Interviewer: What chemical problem does this site pose?

Designer: The target is a DNA repair protein from Pasteurellaceae, and the chosen surface mixes two characters. Lysines and arginines crowd it, with leucines and tyrosines in between. A small binder has to deal with both charge and grease. Every structure and ranking here comes from a prediction model, so treat them as reasonable estimates, not measurements.

Interviewer: Here are the sequences we start from, the second being a 78-residue minibinder of four helices.
Target: MAKLVCINQIENKIRLLQREREQVVKHLALVDDKLQKLEHALEVLQHRHSVNEYNTANFTYKLYKRLFKGKLRKMLIEVLKQEPNRSFTVNELITLVLIKDGQAGKPITAQHTVSMRGALRHWLNKGIVERIEYNVVNIRWQLKQQ
Starting binder, the first template: SEEEEELTEQIEALVTVVAELIPDLSYLAEEYEEVTSEEQLKDFVYVALQALYDSDFSDEELKESFMQTLMGYLAEIN

Computed backbone of the complex, before any changes:
């Protein structure tokens, strides 16, 4: 004999609520972990006078020069879109972005490399860029195809 | 020295705060873990400043506060 239709519907509802409960528990655990991390960081930062107090007493921020004059993430996307089917190395992307930023020919430094990897990771996480690893030393980046 | 250790702890704490409050910048925590020298720490601070400038985080006052704090640390590193 087949089960009553109403029993099947109730069983299905129970299963959906159990899944929802599991997600709520997971979310609470994530929130608790974040709170613990932030509370610890706050304790560390409170051991010293505020950097704002230091900054109001001197001109340090006036001497700061950005690595890129423009928005790196934006310029990176613009470079990729000019050749949407091409894959690029990090150094190729830095070179092209520096040209776009009015800094053609500037030597590539570790600061540039780390910054570019960060921008690429940003777009990778958003599903807009993909990473192609041929081997450990031959890693290329491109707009996500399709 | 105690001052260098305290500065390093404060930078790490700030990176933790940035990573938790601006999820888009969570990768900075991973990059900071690779910092082992004063020159690398200076490089990291410049990278963090660029990342904050580039971010679309809507709380501009908090973003500016993070940037000003990092610039203060840069002055201490020399």
């Amino acid at each position: 004999m087949a089960k009553l239709v109403c029993i099947n519907q109730i069983e299905n509802k129970i299963r959906l609520l159990q899944r929802e409960r599991e997600q709520v528990v997971k979310h609470l655990a994530l929130v608790d972990d974040k709170l613990q991390k932030l509370e610890h960081a706050l304790e560390v930062l409170q051991h010293r006078h505020s950097v704002n107090e230091y900054n109001t007493a001197n001109f340090t921020y006036k001497l700061y020069k950005r690595l890129f004059k423009g928005k790196l993430r934006k310029m990176l996307i613009e470079v990729l879109k000019q050749e949407p089917n091409r894959s690029f190395t990090v150094n190729e992307l830095i070179t092209l972005v520096l040209i776009k930023d009015g800094q053609a020919g500037k030597p590539i430094t570790a600061q540039h490399t780390v910054s570019m990897r960060g921008a690429l990771r940003h777009w990778l996480n958003k599903g807009i860029v993909e990473r192609i690893e041929y081997n450990v030393v031959n890693i290329r980046w491109q707009l996500k195809q399709q | 020295s105690e001052e260098e250790e305290e500065l390093t702890e404060q930078i790490e704490a700030l990176v933790t705060v940035v990573a938790e409050l601006i999820p888009d910048l969570s990768y900075l925590a991973e990059e900071y873990e690779e910092v082992t020298s004063e020159e690398q720490l200076k490089d990291f601070v410049y990278v963090a400043l660029q990342a904050l400038y580039d971010s679309d985080f809507s709380d501009e006052e908090l973003k500016e506060s993070f940037m000003q704090t990092l610039m203060g640390y840069l002055a201490e590193i020399n």

Interviewer: The first trial is Q to E at position 50, on the binder's helix 3. What does it do?

Designer: It ranks level with the template, which stays. Q50 hydrogen-bonds to the backbone of target L67 and F68 and rests against F68. E50 instead forms a salt bridge with target R66 and a hydrogen bond with Y64. Perhaps the new charge pairing only makes up for the contacts given up.

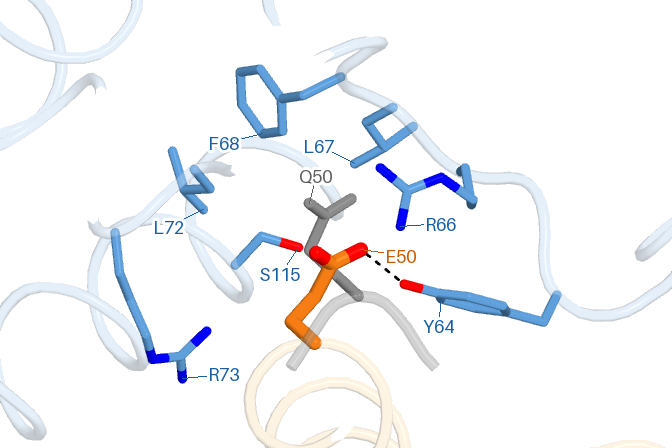
Q to E at position 50 beside target residues Y64, R66, L67 and F68, with the old side chain gray, the new one orange and the target blue. These views use one predicted model apiece and draw its polar contacts as dashes; only those that persist from model to model count as bonds in the text.

Interviewer: Next, two neighbors on helix 3 change together: Y to F at position 53 and D to I at position 54.

Designer: This pair ranks far lower, and the template stays. Y53 lies against target R66 and K71, while D54 forms a salt bridge with R73 and hydrogen bonds to the backbone of L72 and R73. With both changed, the model no longer places the binder reliably. Isoleucine cannot replace an acid's charge, which probably hurts, but the trial can't separate the two mutations.

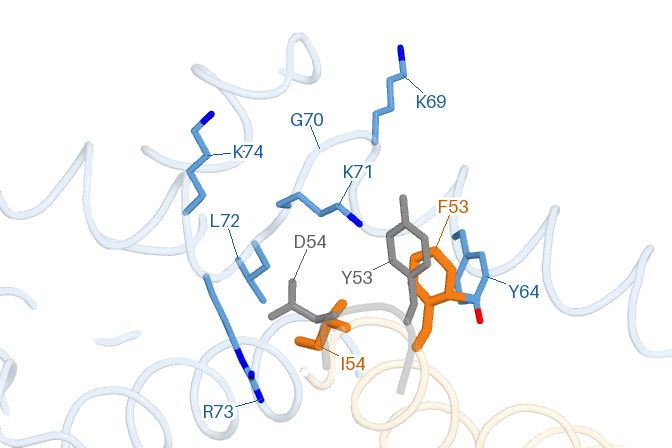
Y to F at position 53 and D to I at position 54, near target residues K71, L72 and R73.

Interviewer: What about L to Y at position 14, on helix 1, with A to Q at position 75, on helix 4?

Designer: The double mutant scores below the template and is dropped. L14 only grazes target L45, and A75 only grazes T60. The variant has no dependable pose, and such light contacts don't explain why.

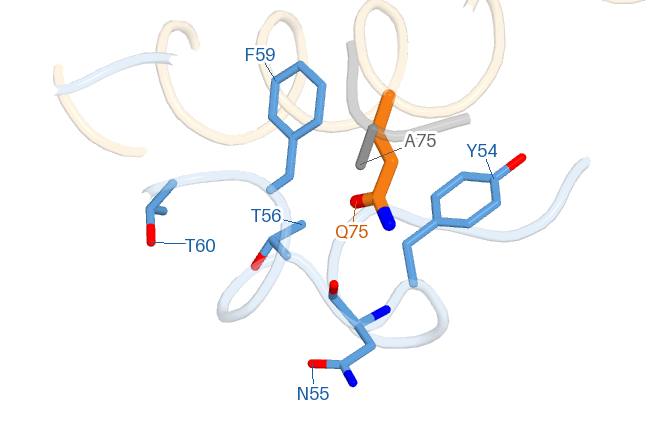
A to Q at position 75, near target residues F59 and T60.

Interviewer: Then G to L at position 72, on helix 4, where the glycine has no steady contact with the target.

Designer: No real change in predicted binding, so the template is kept. L72 finds only a faint touch on target A57. A larger greasy side chain probably gains little where it has so little to cover.

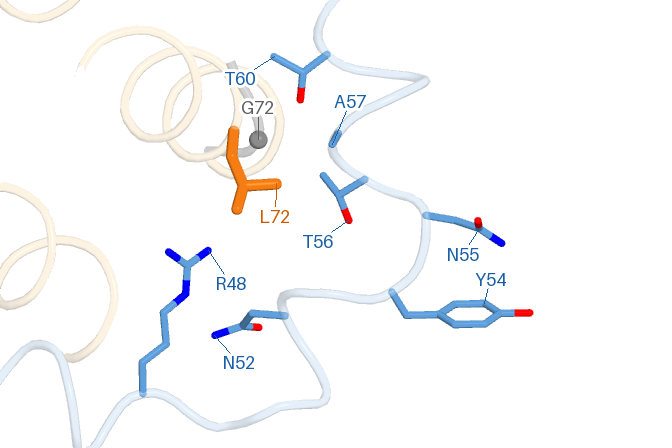
G to L at position 72, near target residues A57 and T60.

Interviewer: Position 53 returns, now Y to K, alongside M to L at position 71 on helix 4.

Designer: A large predicted loss, and the template is unchanged. M71 rests on target Y61 and Y64, and Y53 sits by R66 and K71. The binder's placement becomes unreliable. A lysine at 53 would bring positive charge towards positive charge, a likely problem, though M71L may contribute.

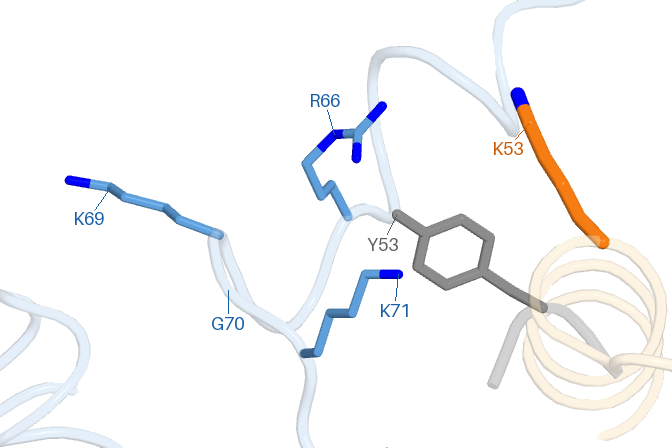
Y to K at position 53, near target residues R66 and K71.

Interviewer: The next trial joins L to W at position 25, in the loop after helix 1, with E to L at position 31, on helix 2.

Designer: Together they are predicted to diminish binding, so neither is carried forward. L25 just brushes target R73. E31 has a salt bridge with R121 and contact with V114. The new pose can't be trusted, and the loss of E31's charge is only one possible cause; the bulky tryptophan is another.

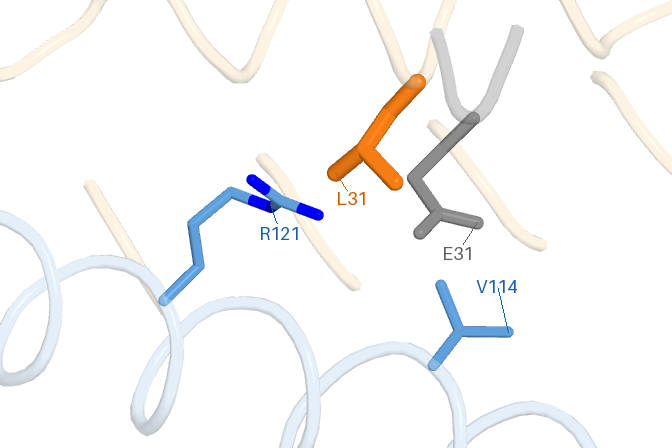
E to L at position 31, near target residues V114 and R121.

Interviewer: Now Y to R at position 53, with T to V at position 69, a helix 4 residue that has no steady target contact.

Designer: It ranks far lower, leaving the template in place. Again the model finds no pose it can stand behind. Arginine, like lysine, would put positive charge near target R66 and K71, so repulsion is a fair inference, with T69V as a possible accomplice.

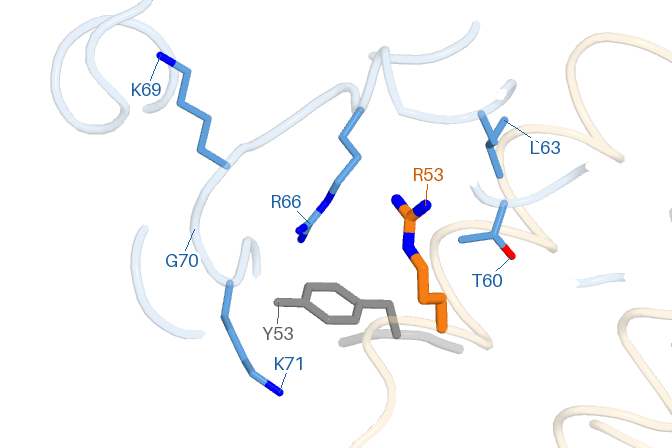
Y to R at position 53, near target residues R66 and K71.

Interviewer: And an uncharged choice there: Y to Q at position 53, together with L to V at position 25.

Designer: The modelled interaction gets weaker, and the template remains. The pose is again uncertain. Glutamine is polar but brings no negative charge to offset R66 and K71, which may be why it doesn't help. The smaller side chain at 25 could also matter.

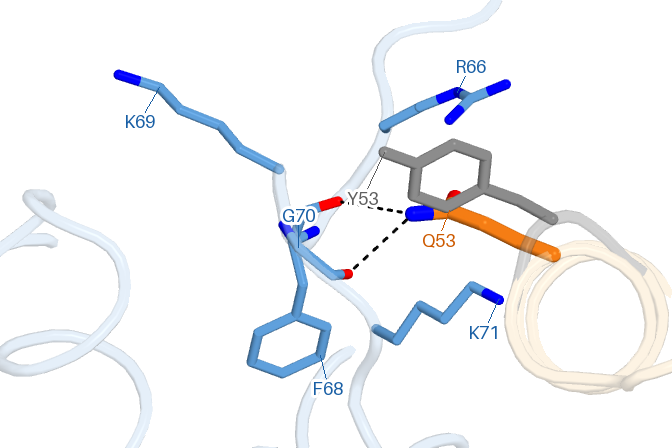
Y to Q at position 53, near target residues R66, F68 and K71.

Interviewer: Next come E to F at position 9, on helix 1, and Y to R at position 46, on helix 3.

Designer: This trial scores below the template, which is retained. Position 9 grazes target V44 before and after. Y46 lies against Y64, L67 and Q111, whereas R46 keeps only a slight touch on L67. Swapping an aromatic ring for a positive charge probably costs greasy contact, though E9F isn't cleared.

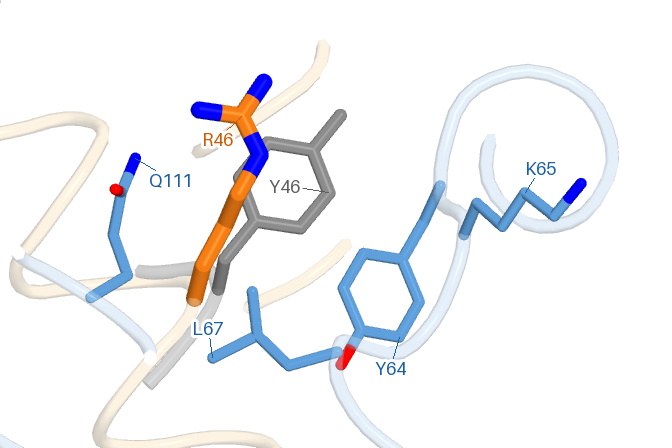
Y to R at position 46, near target residues Y64, L67 and Q111.

Interviewer: L to I at position 49 and D to K at position 54, both on helix 3. How do they fare?

Designer: Predicted binding falls sharply, and the template stands. L49 contacts target Y64, and D54 is the residue bridging to R73. No trustworthy pose survives. Reversing the charge at 54, next to K71 and R73, is the likelier culprit, but that remains an inference from a pair.

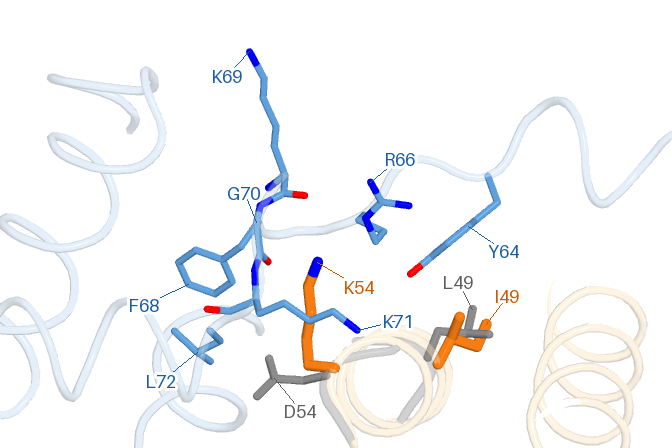
L to I at position 49 and D to K at position 54, laid onto the earlier design's pose near target residues Y64, K71 and L72.

Interviewer: E to L at position 31 comes back, this time with E to D at position 20, on helix 1.

Designer: This combination ranks higher and becomes the new template. D20 keeps the salt bridge with target K34 and the contact with L38. L31 gives up the salt bridge with R121 but still lies against that residue. Y27 also gains contact with H122. Leucine may suit the greasier part of this surface, but the pair doesn't show which mutation helps.

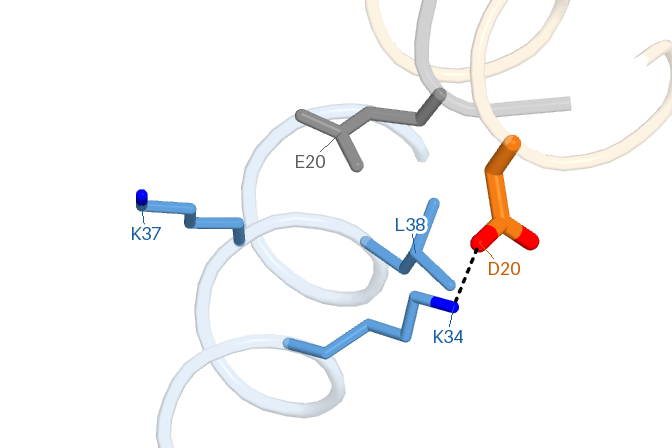
E to D at position 20, near target residues K34 and L38.

Interviewer: On that template, A to I at position 51, on helix 3, and E to K at position 64, on helix 4.

Designer: A severe predicted loss, so both are discarded. A51 only brushes target R73, and E64 has no steady contact. The binder loses its reliable placement, and the contacts don't say why.

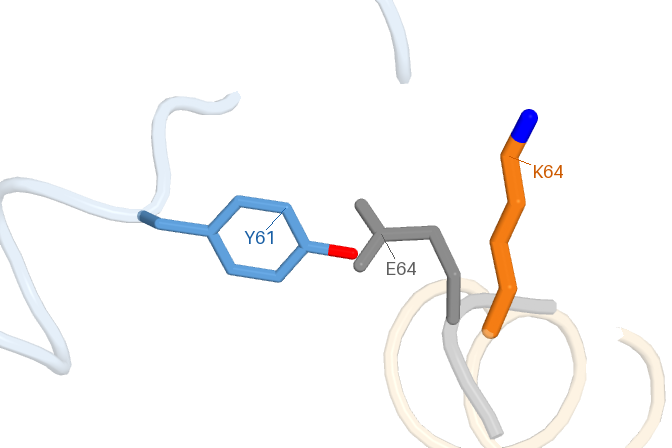
E to K at position 64, laid onto the earlier design's pose near target residue Y61.

Interviewer: Two helix 4 neighbors follow: G to D at position 72 and Y to E at position 73.

Designer: These rank far lower, and the template is not replaced. G72 has no steady contact, while Y73 lightly touches target L45 and R48. The pose becomes unreliable. Losing the aromatic ring at 73 may matter, but the two mutations can't be told apart.

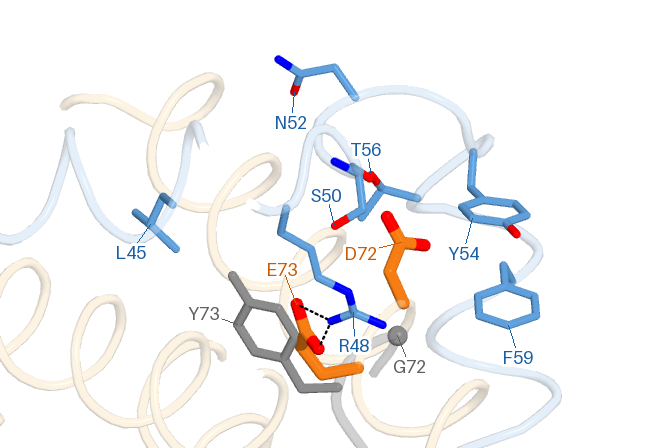
G to D at position 72 and Y to E at position 73, near target residues L45 and R48.

Interviewer: Now a single mutation: Y to E at position 53.

Designer: It ranks far higher and becomes the template. In the current template, Y53 hydrogen-bonds to the backbone of target K69 and rests on K71. E53 forms a salt bridge with R66 and a hydrogen bond with Y64. Some contacts with L72 are lost nearby, yet the balance is strongly favorable. Negative charge facing a basic patch is the probable reason, and here the credit belongs to one mutation.

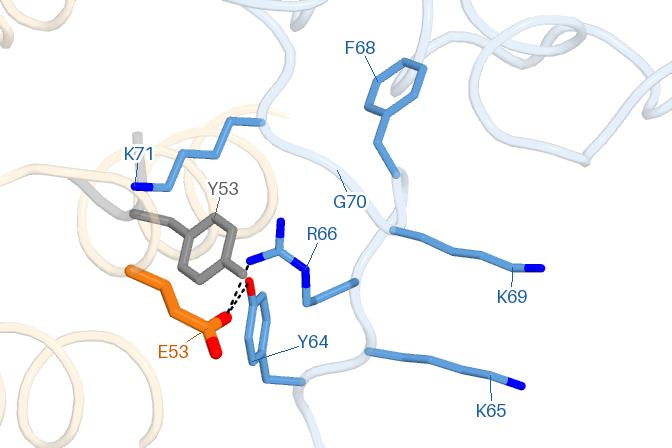
Y to E at position 53, near target residues Y64, R66 and K71.

Interviewer: D to E at position 43, on helix 3, with A to L at position 75?

Designer: That is a predicted loss, and the template holds. D43 hydrogen-bonds to target Q111; E43 still touches Q111 but without that bond. L75 adds only slight contact with T60 and L63. The longer acid may fit less well, though A75L could share the blame.

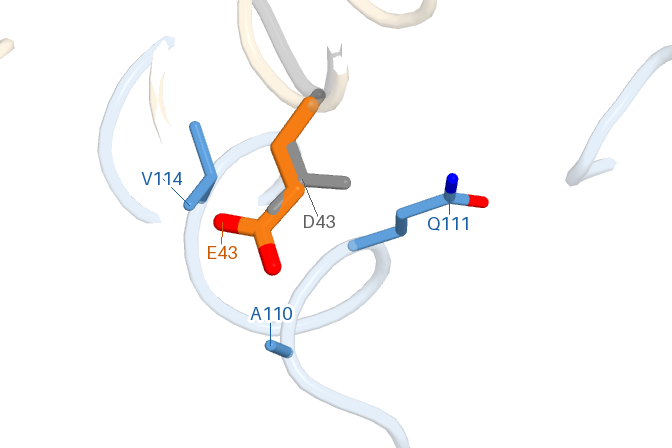
D to E at position 43, near target residues Q111 and V114.

Interviewer: M to L at position 67, on helix 4?

Designer: Its score is essentially unchanged, so the template stays. M67 lightly touches target Y64, and L67 lightly touches Y61. One greasy side chain replaces another, which fits a flat result. Contacts elsewhere shift both ways.

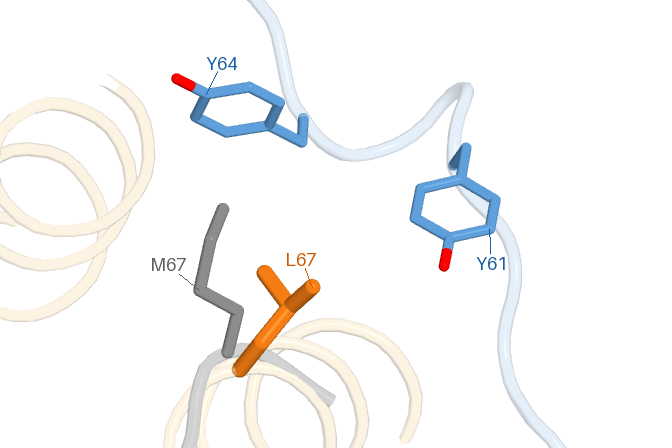
M to L at position 67, near target residues Y61 and Y64.

Interviewer: L to M at position 31, with E to A at position 76, near the end of helix 4.

Designer: Neither better nor worse, and not adopted. M31 keeps the leucine's contacts with target V114 and G118, as expected from a similar greasy side chain. E76 only brushes Y54, and A76 loses even that.

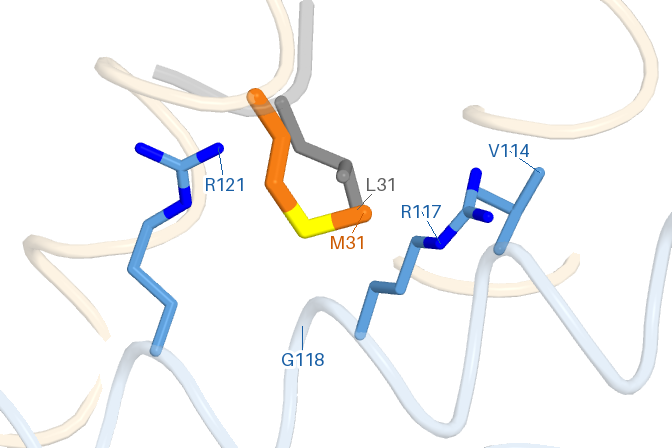
L to M at position 31, near target residues V114, G118 and R121.

Interviewer: Position 50 gets another look: Q to E, while position 20 goes from D back to E.

Designer: The pair is predicted to boost binding and becomes the template. E20 keeps the bridge to target K34 and the contact with L38. E50 gains a salt bridge with R66 while keeping its hydrogen bonds to the backbone of L67 and F68. Added negative charge by an arginine is a plausible cause, but the trial doesn't isolate it.

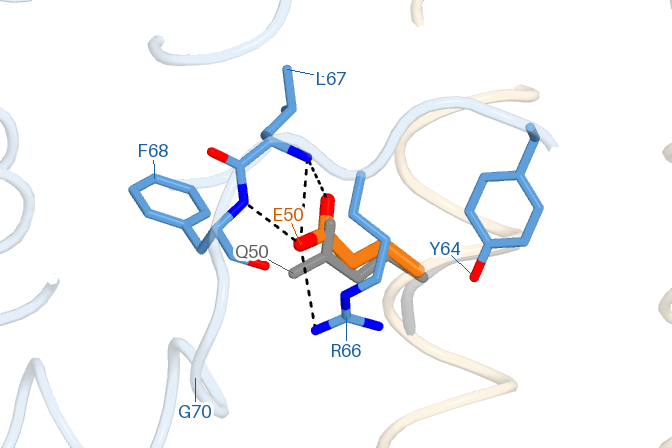
Q to E at position 50, near target residues R66, L67 and F68.

Interviewer: And D to S at position 24, in the loop after helix 1, with G to A at position 72?

Designer: It ranks about even, so the template is kept. S24 loses the salt bridge with target K126, but the backbone hydrogen bonds to R73 and H122 remain, which may cushion the change. A72 only grazes V51.

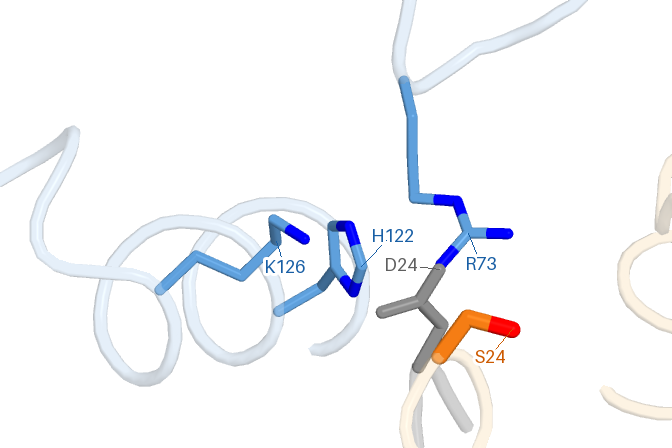
D to S at position 24, near target residues R73, H122 and K126.

Interviewer: Which design finishes on top?

Designer: The one carrying E31L, Y53E and Q50E, with position 20 back to its original glutamate. It ranks far above the starting design, and its modelled interface is confident.
Final binder: SEEEEELTEQIEALVTVVAELIPDLSYLAELYEEVTSEEQLKDFVYVALEALEDSDFSDEELKESFMQTLMGYLAEIN

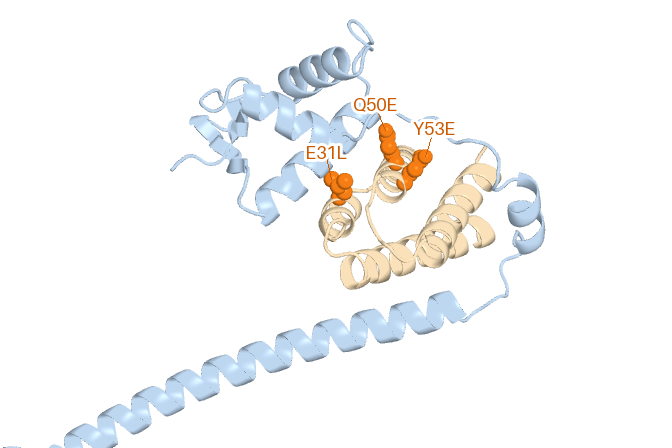
The whole final complex, with the target pale blue, the binder pale orange and the side chains that differ from the start as orange spheres.

Interviewer: So what does this target want from a binder?

Designer: The predictions favor acids on helix 3 facing the basic stretch around R66 and K71. Position 53 is the clearest case: glutamate alone brings a large predicted gain, while F, K, R and Q all rank lower, each in a pair. Glutamate at 50 looks useful, though it is neutral alone on the starting design and part of a gain later. Aspartate at 54 seems worth keeping, since both pairs that replace it with I or K do far worse.

Elsewhere, the predictions favor an acid at 20 to meet K34, with D and E both serving. A greasy residue at 31 sits well against the helix holding V114 and G118, and L and M look interchangeable, but E31L appears in both a losing and a winning pair, so its own effect is unsettled. Keeping Y46 against Y64 and D43 against Q111 also looks wise, with the same doubt about paired mutations.

What to avoid, on these predictions, is positive charge facing the basic patch, or trading away its acids. Position 72 offers little to gain: L and A leave the ranking flat.